Nanobody design against a bacterial SpoVG family protein

The nanobody covered a patch of strands and adjoining loops on its target, a bacterial SpoVG family protein, where hydrophobic side chains lay among polar and charged ones. Structures and outcomes alike were computed, so every statement about binding is a prediction with no measurement behind it.

Target sequence: MKIQEITISEVQILPVRPRDGLVAFACCLLNSQISLNNIAVHVRPDGMDIRLVFPQTILPNGKKVNTFYPITKDAGEKIRHAIQEKYEELVSKMTEGNKHNR

Starting nanobody: DVQLVESGGGLVQPGGSLRLSCAASGRISSHYTMGWFRQAPGKEREFVVAILSTGHIIDAVSLEGRFTISRDNAKNTVYLQINSLRPEDTAVYYCASLPPRRLLYLYEASKWDYWGQGTLVTVSS

Predicted structure:
């Protein structure tokens, strides 16, 4: 019996001017049914992998809470991997002088 | 209905600074991306800077960091600080709002929902 895993699809990237490690925002679909938006994409100082910052809202008491985030390591890695693949694809095309968005 | 009202425009000298305000009606400010566009005579509206509901700030590369945005949620107001003003910064400056699901359209003026009437900034020598 297989455990149903999440599927991440239709990843789209909005590149931004680099600032404090932030390089882009991403969105994607969870199981083709739920849109995950406004995921911040940071490049780590060592330059190896991206790090995701999931969106937060500020409660009336000043406390910040995530609006959504993965609660398992497997889900977090699936989201990160899908976004990293698309981000690396975009960066490769920009280096070749191609501004094509997918 | 949401209404955005800009203020603070005027005549300034090159090298000067100016702070614009954008007051929003209703409950738009905490959930939407708020931003500034400008339109110089004979040109299309161009993206200047935005602040997301998360506090992230995105500015136009061509403006070299001279434009900054801040938000005061208690006053339902966003501000645009313009530094090191140049004659080419002469334009009508517009405040606008973008729902979170449309973040991919950040740089496209035609995709933003609500707009103010604009405030004129003139930079003259």
């Amino acid at each position: 019996m297989k455990i149903q895993e999440i599927t991440i699809s239709e990843v789209q990237i909005l590149p931004v001017r680099p600032r404090d490690g932030l390089v882009a925002f991403a969105c994607c679909l969870l199981n083709s049914q739920i849109s995950l938006n406004n995921i911040a994409v940071h490049v780590r100082p060592d330059g190896m992998d991206i790090r995701l910052v999931f969106p937060q809202t500020i409660l009336p008491n000043g406390k910040k809470v995530n609006t959504f985030y993965p609660i398992t390591k497997d889900a977090g890695e699936k989201i990160r991997h899908a976004i990293q693949e698309k981000y690396e694809e975009l960066v490769s095309k920009m280096t070749e002088g191609n501004k094509h968005n997918r | 209905d949401v209404q955005l009202v800009e203020s603070g425009g005027g005549l300034v000298q090159p090298g000067g600074s100016l702070r614009l305000s954008c007051a929003a009606s209703g409950r738009i400010s905490s959930h939407y991306t708020m931003g500034w566009f400008r339109q110089a005579p004979g040109k299309e509206r161009e993206f200047v800077v935005a602040i997301l509901s998360t506090g992230h700030i995105i500015d136009a590369v061509s403006l070299e960091g001279r434009f900054t945005i801040s938000r005061d949620n208690a006053k339902n107001t966003v501000y645009l600080q313009i530094n090191s003003l140049r004659p080419e910064d002469t334009a009508v400056y517009y405040c606008a709002s973008l729902p979170p699901r449309r973040l991919l359209y950040l740089y496209e003026a035609s995709k933003w929902d609500y707009w103010g009437q604009g405030t004129l900034v003139t930079v003259s020598s």

Residues are numbered sequentially along each chain, without an antibody numbering scheme. At the start, the binder's CDR2 lay against target Val16, Arg17, Leu22 and Phe25, while CDR3 gathered around target Leu14. Each trial changed the binder in the best design so far and was compared with that design.

Trial 1. Tyr107Ile changed a CDR3 residue that rested against target Leu14 and hydrogen-bonded to the backbone of target Pro15. Predicted affinity decreased, and the change was dropped. The variant could not be placed reliably on the target. Isoleucine is hydrophobic but lacks tyrosine's reach and hydroxyl, either of which may have mattered.

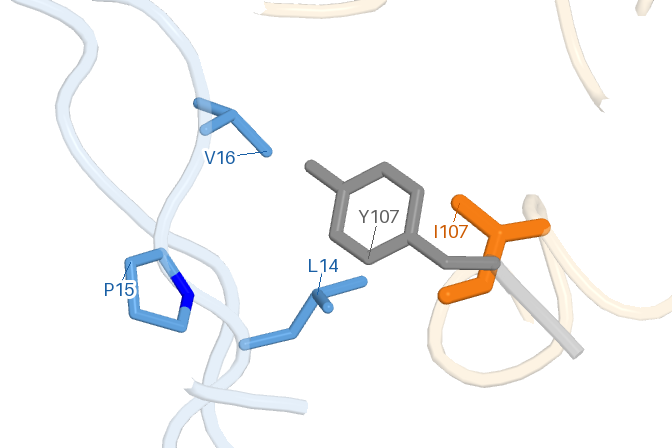
Tyr107Ile beside target Leu14, Pro15 and Val16, with the old side chain in gray, the new one in orange and target residues in blue. Throughout, dashed lines are the polar contacts of just the one model drawn; the discussion ignores those that don't recur across predictions.

Trial 2. Asp59Phe replaced the CDR2 salt bridge partner of target Arg17, and Leu104Asp replaced a CDR3 side chain nestled against target Gln12, Leu14 and Cys27. The pair was predicted to be harmful and was discarded. No dependable binding geometry emerged. Removing a charge pair and putting a carboxylate on a largely nonpolar patch were both plausible causes.

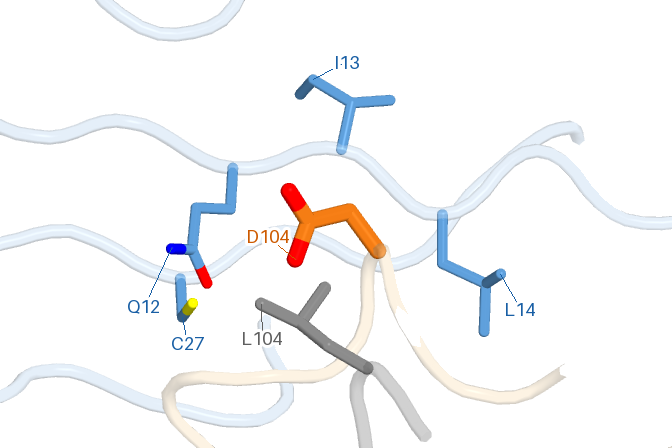
Leu104Asp with target Gln12, Ile13, Leu14 and Cys27.

Trial 3. Tyr107Arg altered the tyrosine that touched target Leu14 and the Pro15 backbone. The modelled interaction got weaker, so tyrosine stayed. The variant's position was uncertain. Arginine can donate hydrogen bonds, but its flexible, charged side chain probably made a poorer cover for leucine than an aromatic ring.

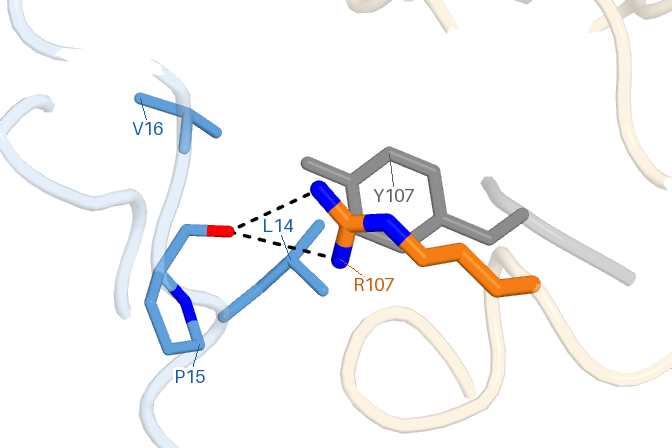
Tyr107Arg with target Leu14, Pro15 and Val16.

Trial 4. Thr54Asp changed a CDR2 residue with no consistent target contact, while Leu106Val shortened a CDR3 residue lying against target Leu14. The result was a predicted gain, and this became the best design so far. Asp54 met target Gln56 and formed a backbone hydrogen bond with target Lys64, whereas Val106 only grazed Leu14. Target Arg19 also joined in, contacting binder Ile57 and forming a salt bridge with binder Asp59. The broader CDR2 contact may explain the gain, though neither change was tested alone.

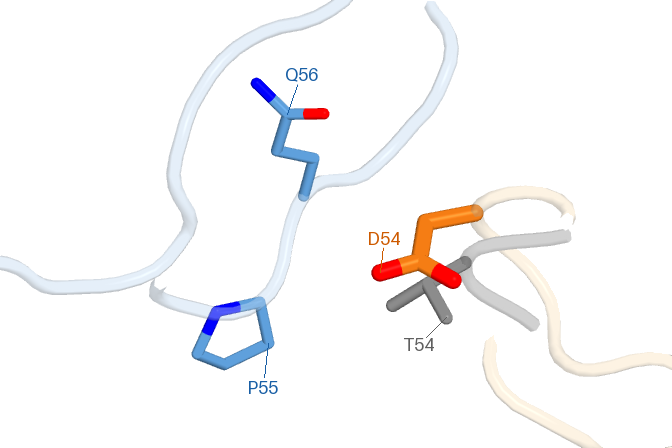
Thr54Asp with target Pro55 and Gln56.

Trial 5. His56Phe changed a CDR2 ring set against target Leu22 and Phe25, and Leu104His changed the leucine covering target Gln12, Leu14 and Cys27. Predicted affinity fell sharply, and neither was kept. The model found no trustworthy placement. Phenylalanine seemed compatible with its hydrophobic neighbours, making the polar histidine at 104 the likelier problem, but the two effects could not be separated.

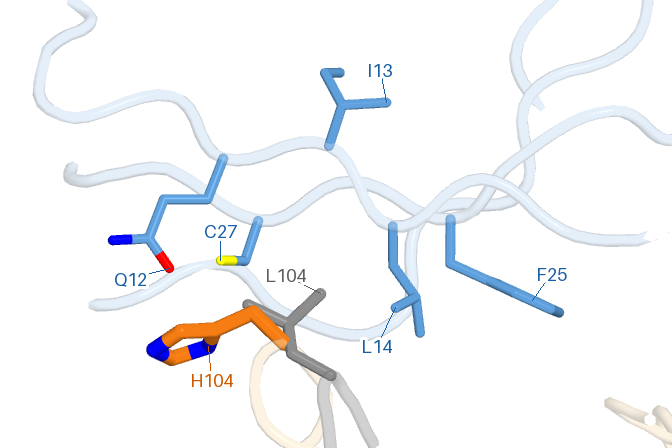
Leu104His with target Gln12, Ile13, Leu14, Phe25 and Cys27.

Trial 6. Tyr107Pro replaced the ring that, in the best design so far, leaned on target Leu14. A large predicted loss followed, and the change was rejected. How the variant would sit remained unclear. Proline offers little reach and restricts the backbone, so it may have both uncovered Leu14 and distorted CDR3.

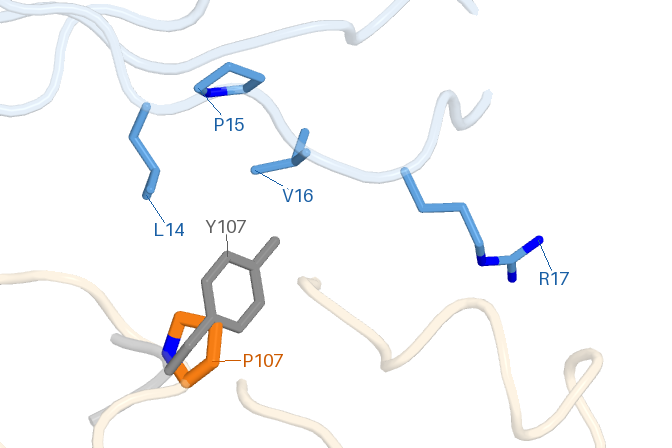
Tyr107Pro, laid onto the earlier design's pose, with target Leu14, Pro15, Val16 and Arg17.

Trial 7. His31Ser changed a CDR1 residue that brushed target Thr57, and Tyr107Arg again replaced the ring against target Leu14. Together they decreased predicted affinity and were set aside. Ser31 made no lasting contact. Arg107 hydrogen-bonded to the target's Pro15 backbone but lost the Leu14 contact, suggesting, in line with trial 3, that a hydrogen bond could not stand in for the ring.

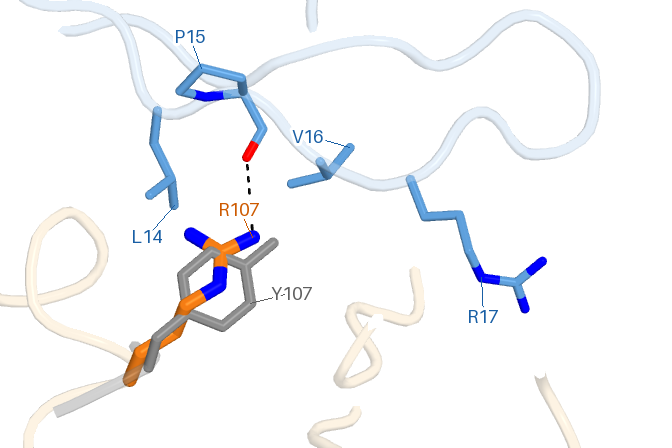
Tyr107Arg with target Leu14, Pro15, Val16 and Arg17.

Trial 8. Asp54Glu lengthened the residue touching target Gln56 and Lys64, and Ile58Val trimmed a CDR2 side chain lying on target Val16 and Phe25. The modelled interaction became much weaker, and the pair was dropped. The binder shifted: Glu54 met target Pro55 and hydrogen-bonded to Asn38, Val58 added target Leu14 to its neighbours, and binder Arg101 reached target Glu10 and Gln12. Meanwhile binder Ile57, Pro100 and Leu103 lost their contacts with target Arg19, Asn38 and Phe25, respectively. The new interactions apparently did not repay those given up.

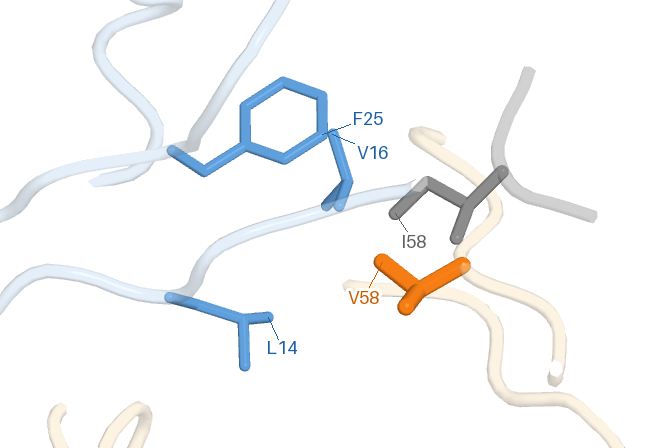
Ile58Val with target Leu14, Val16 and Phe25.

Trial 9. Leu52Met changed a CDR2 contact with target Phe25, and Asp59Ser changed the acid paired with target Arg17 and Arg19. This combination was predicted to be very harmful and went no further. It yielded no reliable complex. Serine cannot form salt bridges, a likely cost, and the more flexible methionine may have contributed.

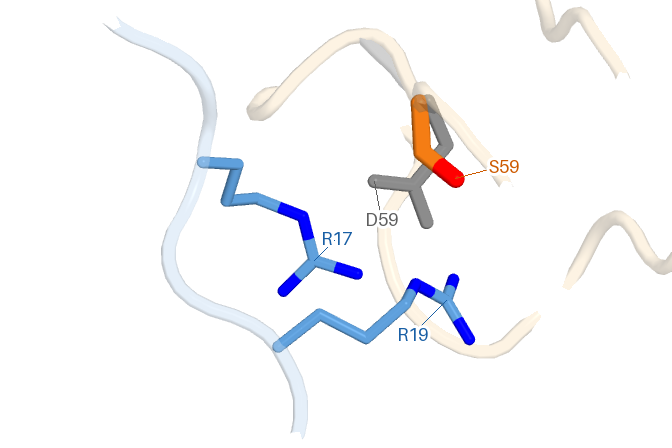
Asp59Ser, laid onto the earlier design's pose, with target Arg17 and Arg19.

Trial 10. His56Tyr changed the ring resting on target Leu22 and Phe25. Predicted affinity increased, making this the best design so far. Tyr56 kept those neighbours, extended to target Ala40 and His42, and hydrogen-bonded to His42. As the only change it could take the credit, probably because the larger ring covered more of this mostly hydrophobic surface.

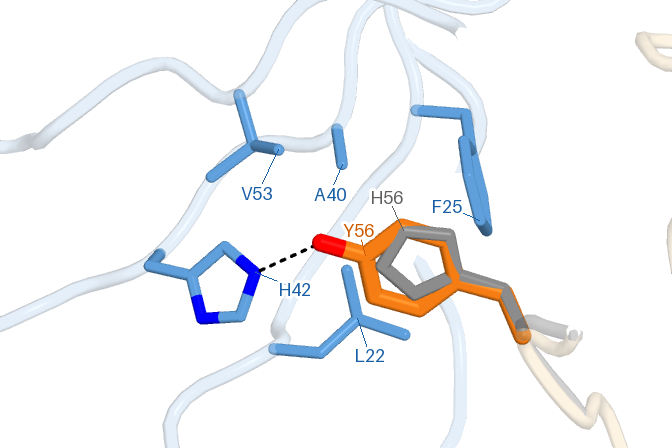
His56Tyr with target Leu22, Phe25, Ala40, His42 and Val53.

Trial 11. Asp54Glu again lengthened the acid beside target Gln56 and Lys64, this time with Pro100Ser, at a CDR3 residue whose backbone hydrogen-bonded to target Asn38. The modelled interaction got stronger, and both changes were carried forward. Glu54 hydrogen-bonded to the Gln56 backbone, and Ser100 preserved the Asn38 bond. Binder Val106 settled against target Leu14, while binder Tyr56 lost touch with target His42. A longer reach at 54 or a freer CDR3 backbone may have helped. The contrast with trial 8 suggested that Glu54 was not harmful in itself.

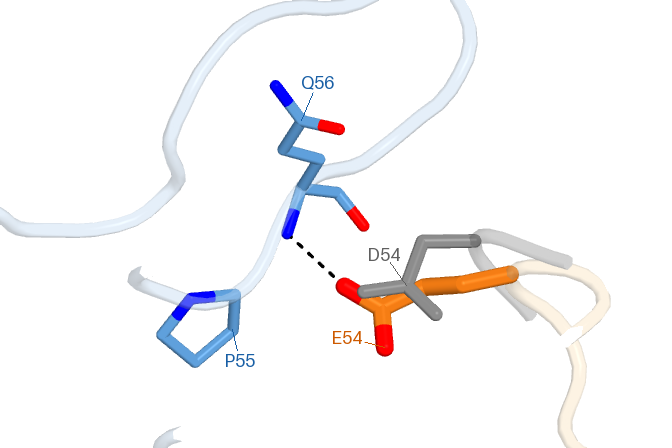
Asp54Glu with target Pro55 and Gln56.

Trial 12. Asp59Gln replaced the carboxylate bridging target Arg17 and Arg19. It was predicted to be harmful, so aspartate remained. Gln59 made only glancing contact with the arginines. This lone change suggested that a longer, neutral polar group could not do the work of a well-placed negative charge.

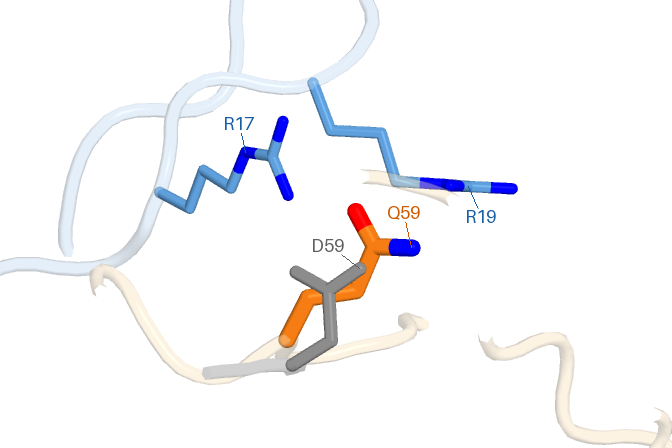
Asp59Gln with target Arg17 and Arg19.

Trial 13. Glu54Leu changed the residue bonded to the target's Gln56 backbone, and Leu103His changed a CDR3 leucine against target Phe25 and Asn38. Predicted affinity dropped steeply, and both were discarded. No convincing arrangement of the complex appeared. Leucine's side chain cannot hydrogen-bond, and histidine brought polarity next to Phe25, so either could have been responsible.

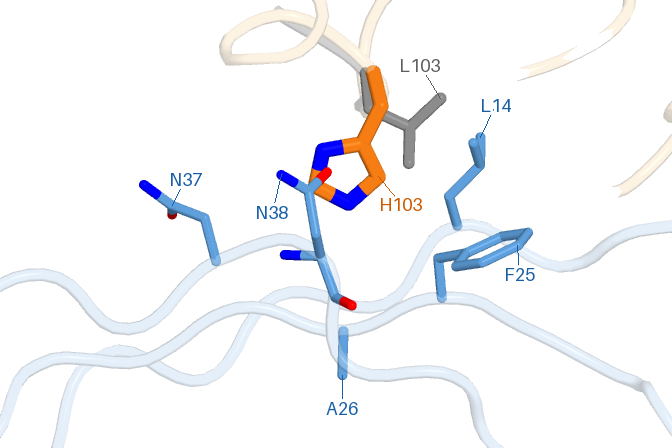
Leu103His with target Leu14, Phe25, Ala26, Asn37 and Asn38.

Trial 14. Asp59Glu lengthened the partner of target Arg17 and Arg19, while Val106Leu restored the starting residue beside target Leu14. The outcome was a large predicted loss, and the pair was not retained. The binder moved, with Leu106 still on Leu14 but Glu59 paired only with Arg17. Binder Glu54 lost its bond to target Gln56, and binder Ile57 left Arg19. Charge alone seemed insufficient, as extra length at either position may have displaced CDR2.

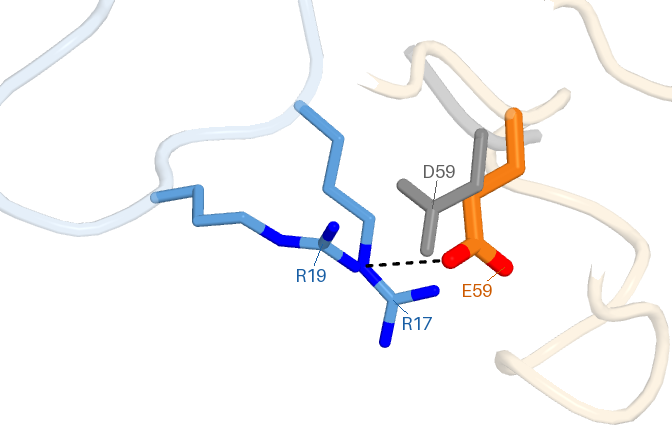
Asp59Glu with target Arg17 and Arg19.

Trial 15. Glu54Thr and Tyr56His returned two CDR2 positions to their starting residues, replacing the acid bonded to target Gln56 and the ring spanning target Leu22, Phe25 and Ala40. The modelled interaction weakened greatly, so the reversions were rejected. Thr54 scarcely reached Gln56, and His56 retained only Phe25. Both smaller side chains apparently fell short of their partners, consistent for position 56 with trial 10.

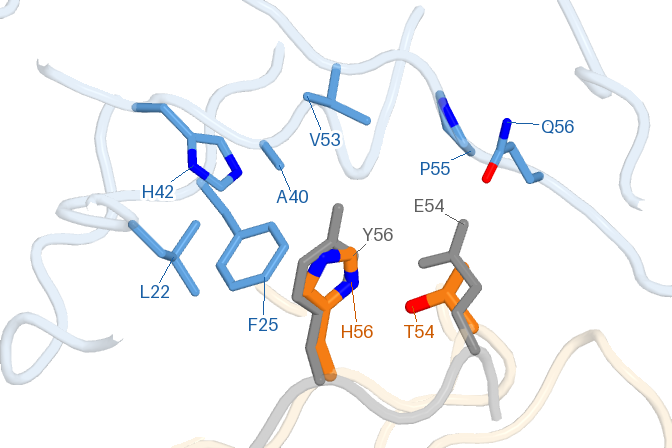
Tyr56His and Glu54Thr with target Leu22, Phe25, Ala40, His42, Val53, Pro55 and Gln56.

Trial 16. Tyr56Asp changed the ring over target Leu22, Phe25 and Ala40, and Tyr107Arg changed the one touching target Leu14 and Pro15. A large decrease in predicted affinity ruled the pair out. The variant had no well-defined position on the target. Both changes put charges where aromatic rings had covered hydrophobic surface, probably undermining CDR2 and CDR3 together.

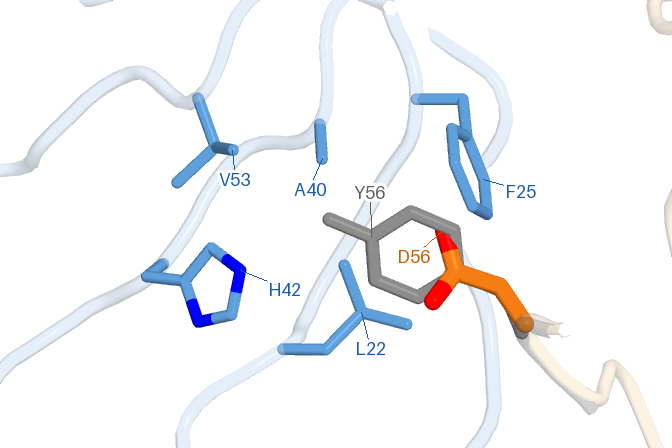
Tyr56Asp, laid onto the earlier design's pose, with target Leu22, Phe25, Ala40, His42 and Val53.

Trial 17. Ser100Pro changed the residue whose backbone bonded to target Asn38, and Leu103Phe enlarged the side chain against target Phe25 and Asn38. They were predicted to be strongly harmful and were dropped. Phe103 kept those contacts and added target Leu14, but Pro100 only skimmed Asn38. Proline had supported the Asn38 bond in earlier designs, so the bulkier ring may have nudged the loop away, though the contacts did not settle this.

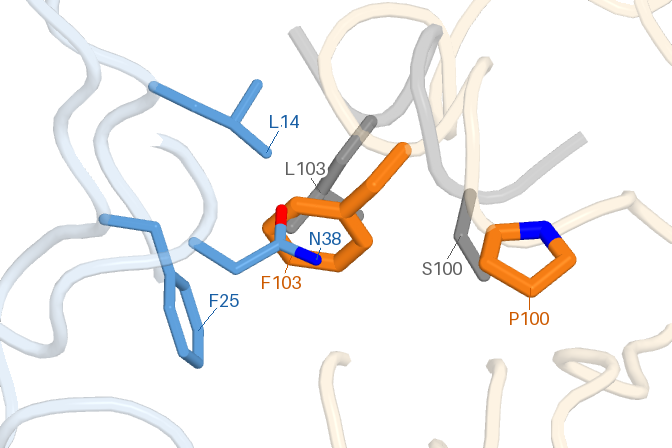
Leu103Phe and Ser100Pro with target Leu14, Phe25 and Asn38.

Trial 18. Glu54Tyr replaced the acid bonded to the target's Gln56 backbone, and Asp59Gln replaced the one paired with target Arg17 and Arg19. The predicted loss was large, and neither was adopted. Tyr54 lay against target Pro55 and Gln56 and hydrogen-bonded to the Asn38 backbone, while Gln59 hardly met the arginines. Binder Tyr56 regained target His42, and binder Leu63 formed a backbone hydrogen bond with Arg17 as binder Val61 left it. The loss exceeded that from Asp59Gln alone, suggesting that Tyr54 added a cost despite its new contacts.

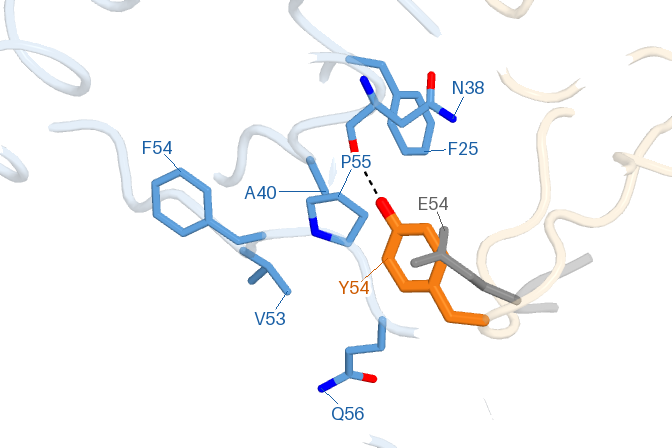
Glu54Tyr with target Phe25, Asn38, Ala40, Val53, Phe54, Pro55 and Gln56.

Trial 19. Leu52Tyr enlarged a contact with target Phe25, and Tyr107Arg replaced the tyrosine touching target Leu14 and Pro15. The modelled interaction was far weaker, and the pair was discarded. The binder could not be positioned with any certainty. Arg107 had already brought a predicted loss alone, and tyrosine at 52 may also have crowded Phe25.

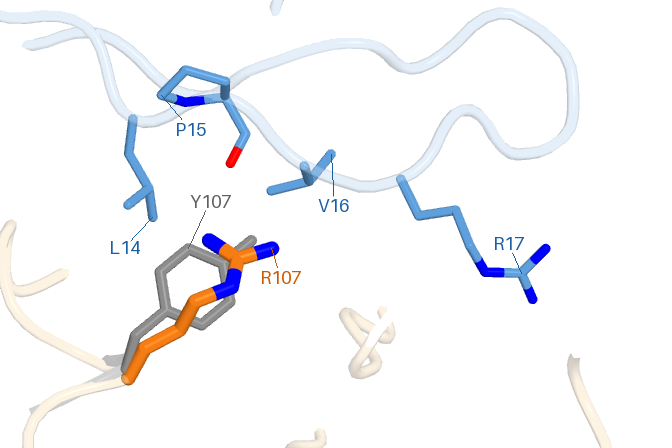
Tyr107Arg, laid onto the earlier design's pose, with target Leu14, Pro15, Val16 and Arg17.

The best design overall came from trial 11 and differed from the start by Thr54Glu, His56Tyr, Pro100Ser and Leu106Val. Its predicted affinity was far higher than the starting nanobody's, and its interface was modelled with confidence.

Final nanobody: DVQLVESGGGLVQPGGSLRLSCAASGRISSHYTMGWFRQAPGKEREFVVAILSEGYIIDAVSLEGRFTISRDNAKNTVYLQINSLRPEDTAVYYCASLPSRRLLYVYEASKWDYWGQGTLVTVSS

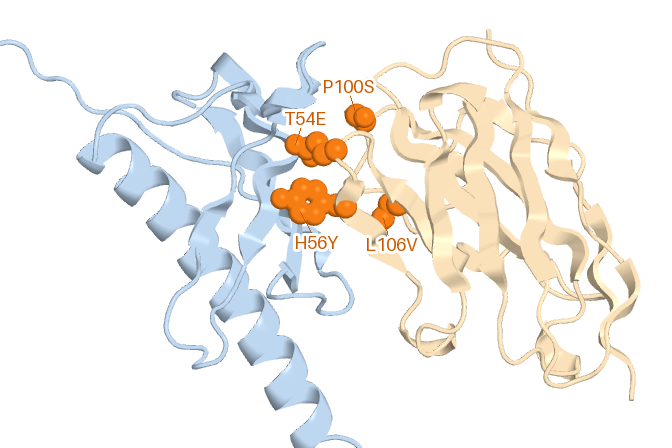
The whole final complex, with the target in pale blue, the binder in pale orange and side chains that differ from the start as orange spheres.

The predictions favored a binder that covered target Leu14 and Phe25 with hydrophobic side chains. Binder Leu52, Ile58 and Leu103 surrounded Phe25, while Leu104 and Val106 covered Leu14, although these positions were only ever changed in pairs. Single changes gave firmer support for tyrosine at binder 56, spanning target Leu22, Phe25 and Ala40, and at binder 107, lying against Leu14 and bonding to the Pro15 backbone.

Around that core, the predictions favored aspartate at binder 59 for target Arg17 and Arg19, flanked by binder Ile57 and Val61. More tentatively, they favored an acid at binder 54 reaching target Gln56, and serine at binder 100 with its backbone bonded to target Asn38. They argued against neutralizing or lengthening Asp59, replacing either tyrosine, putting charged or polar groups at the hydrophobic positions, and accepting new contacts at the expense of the established pose.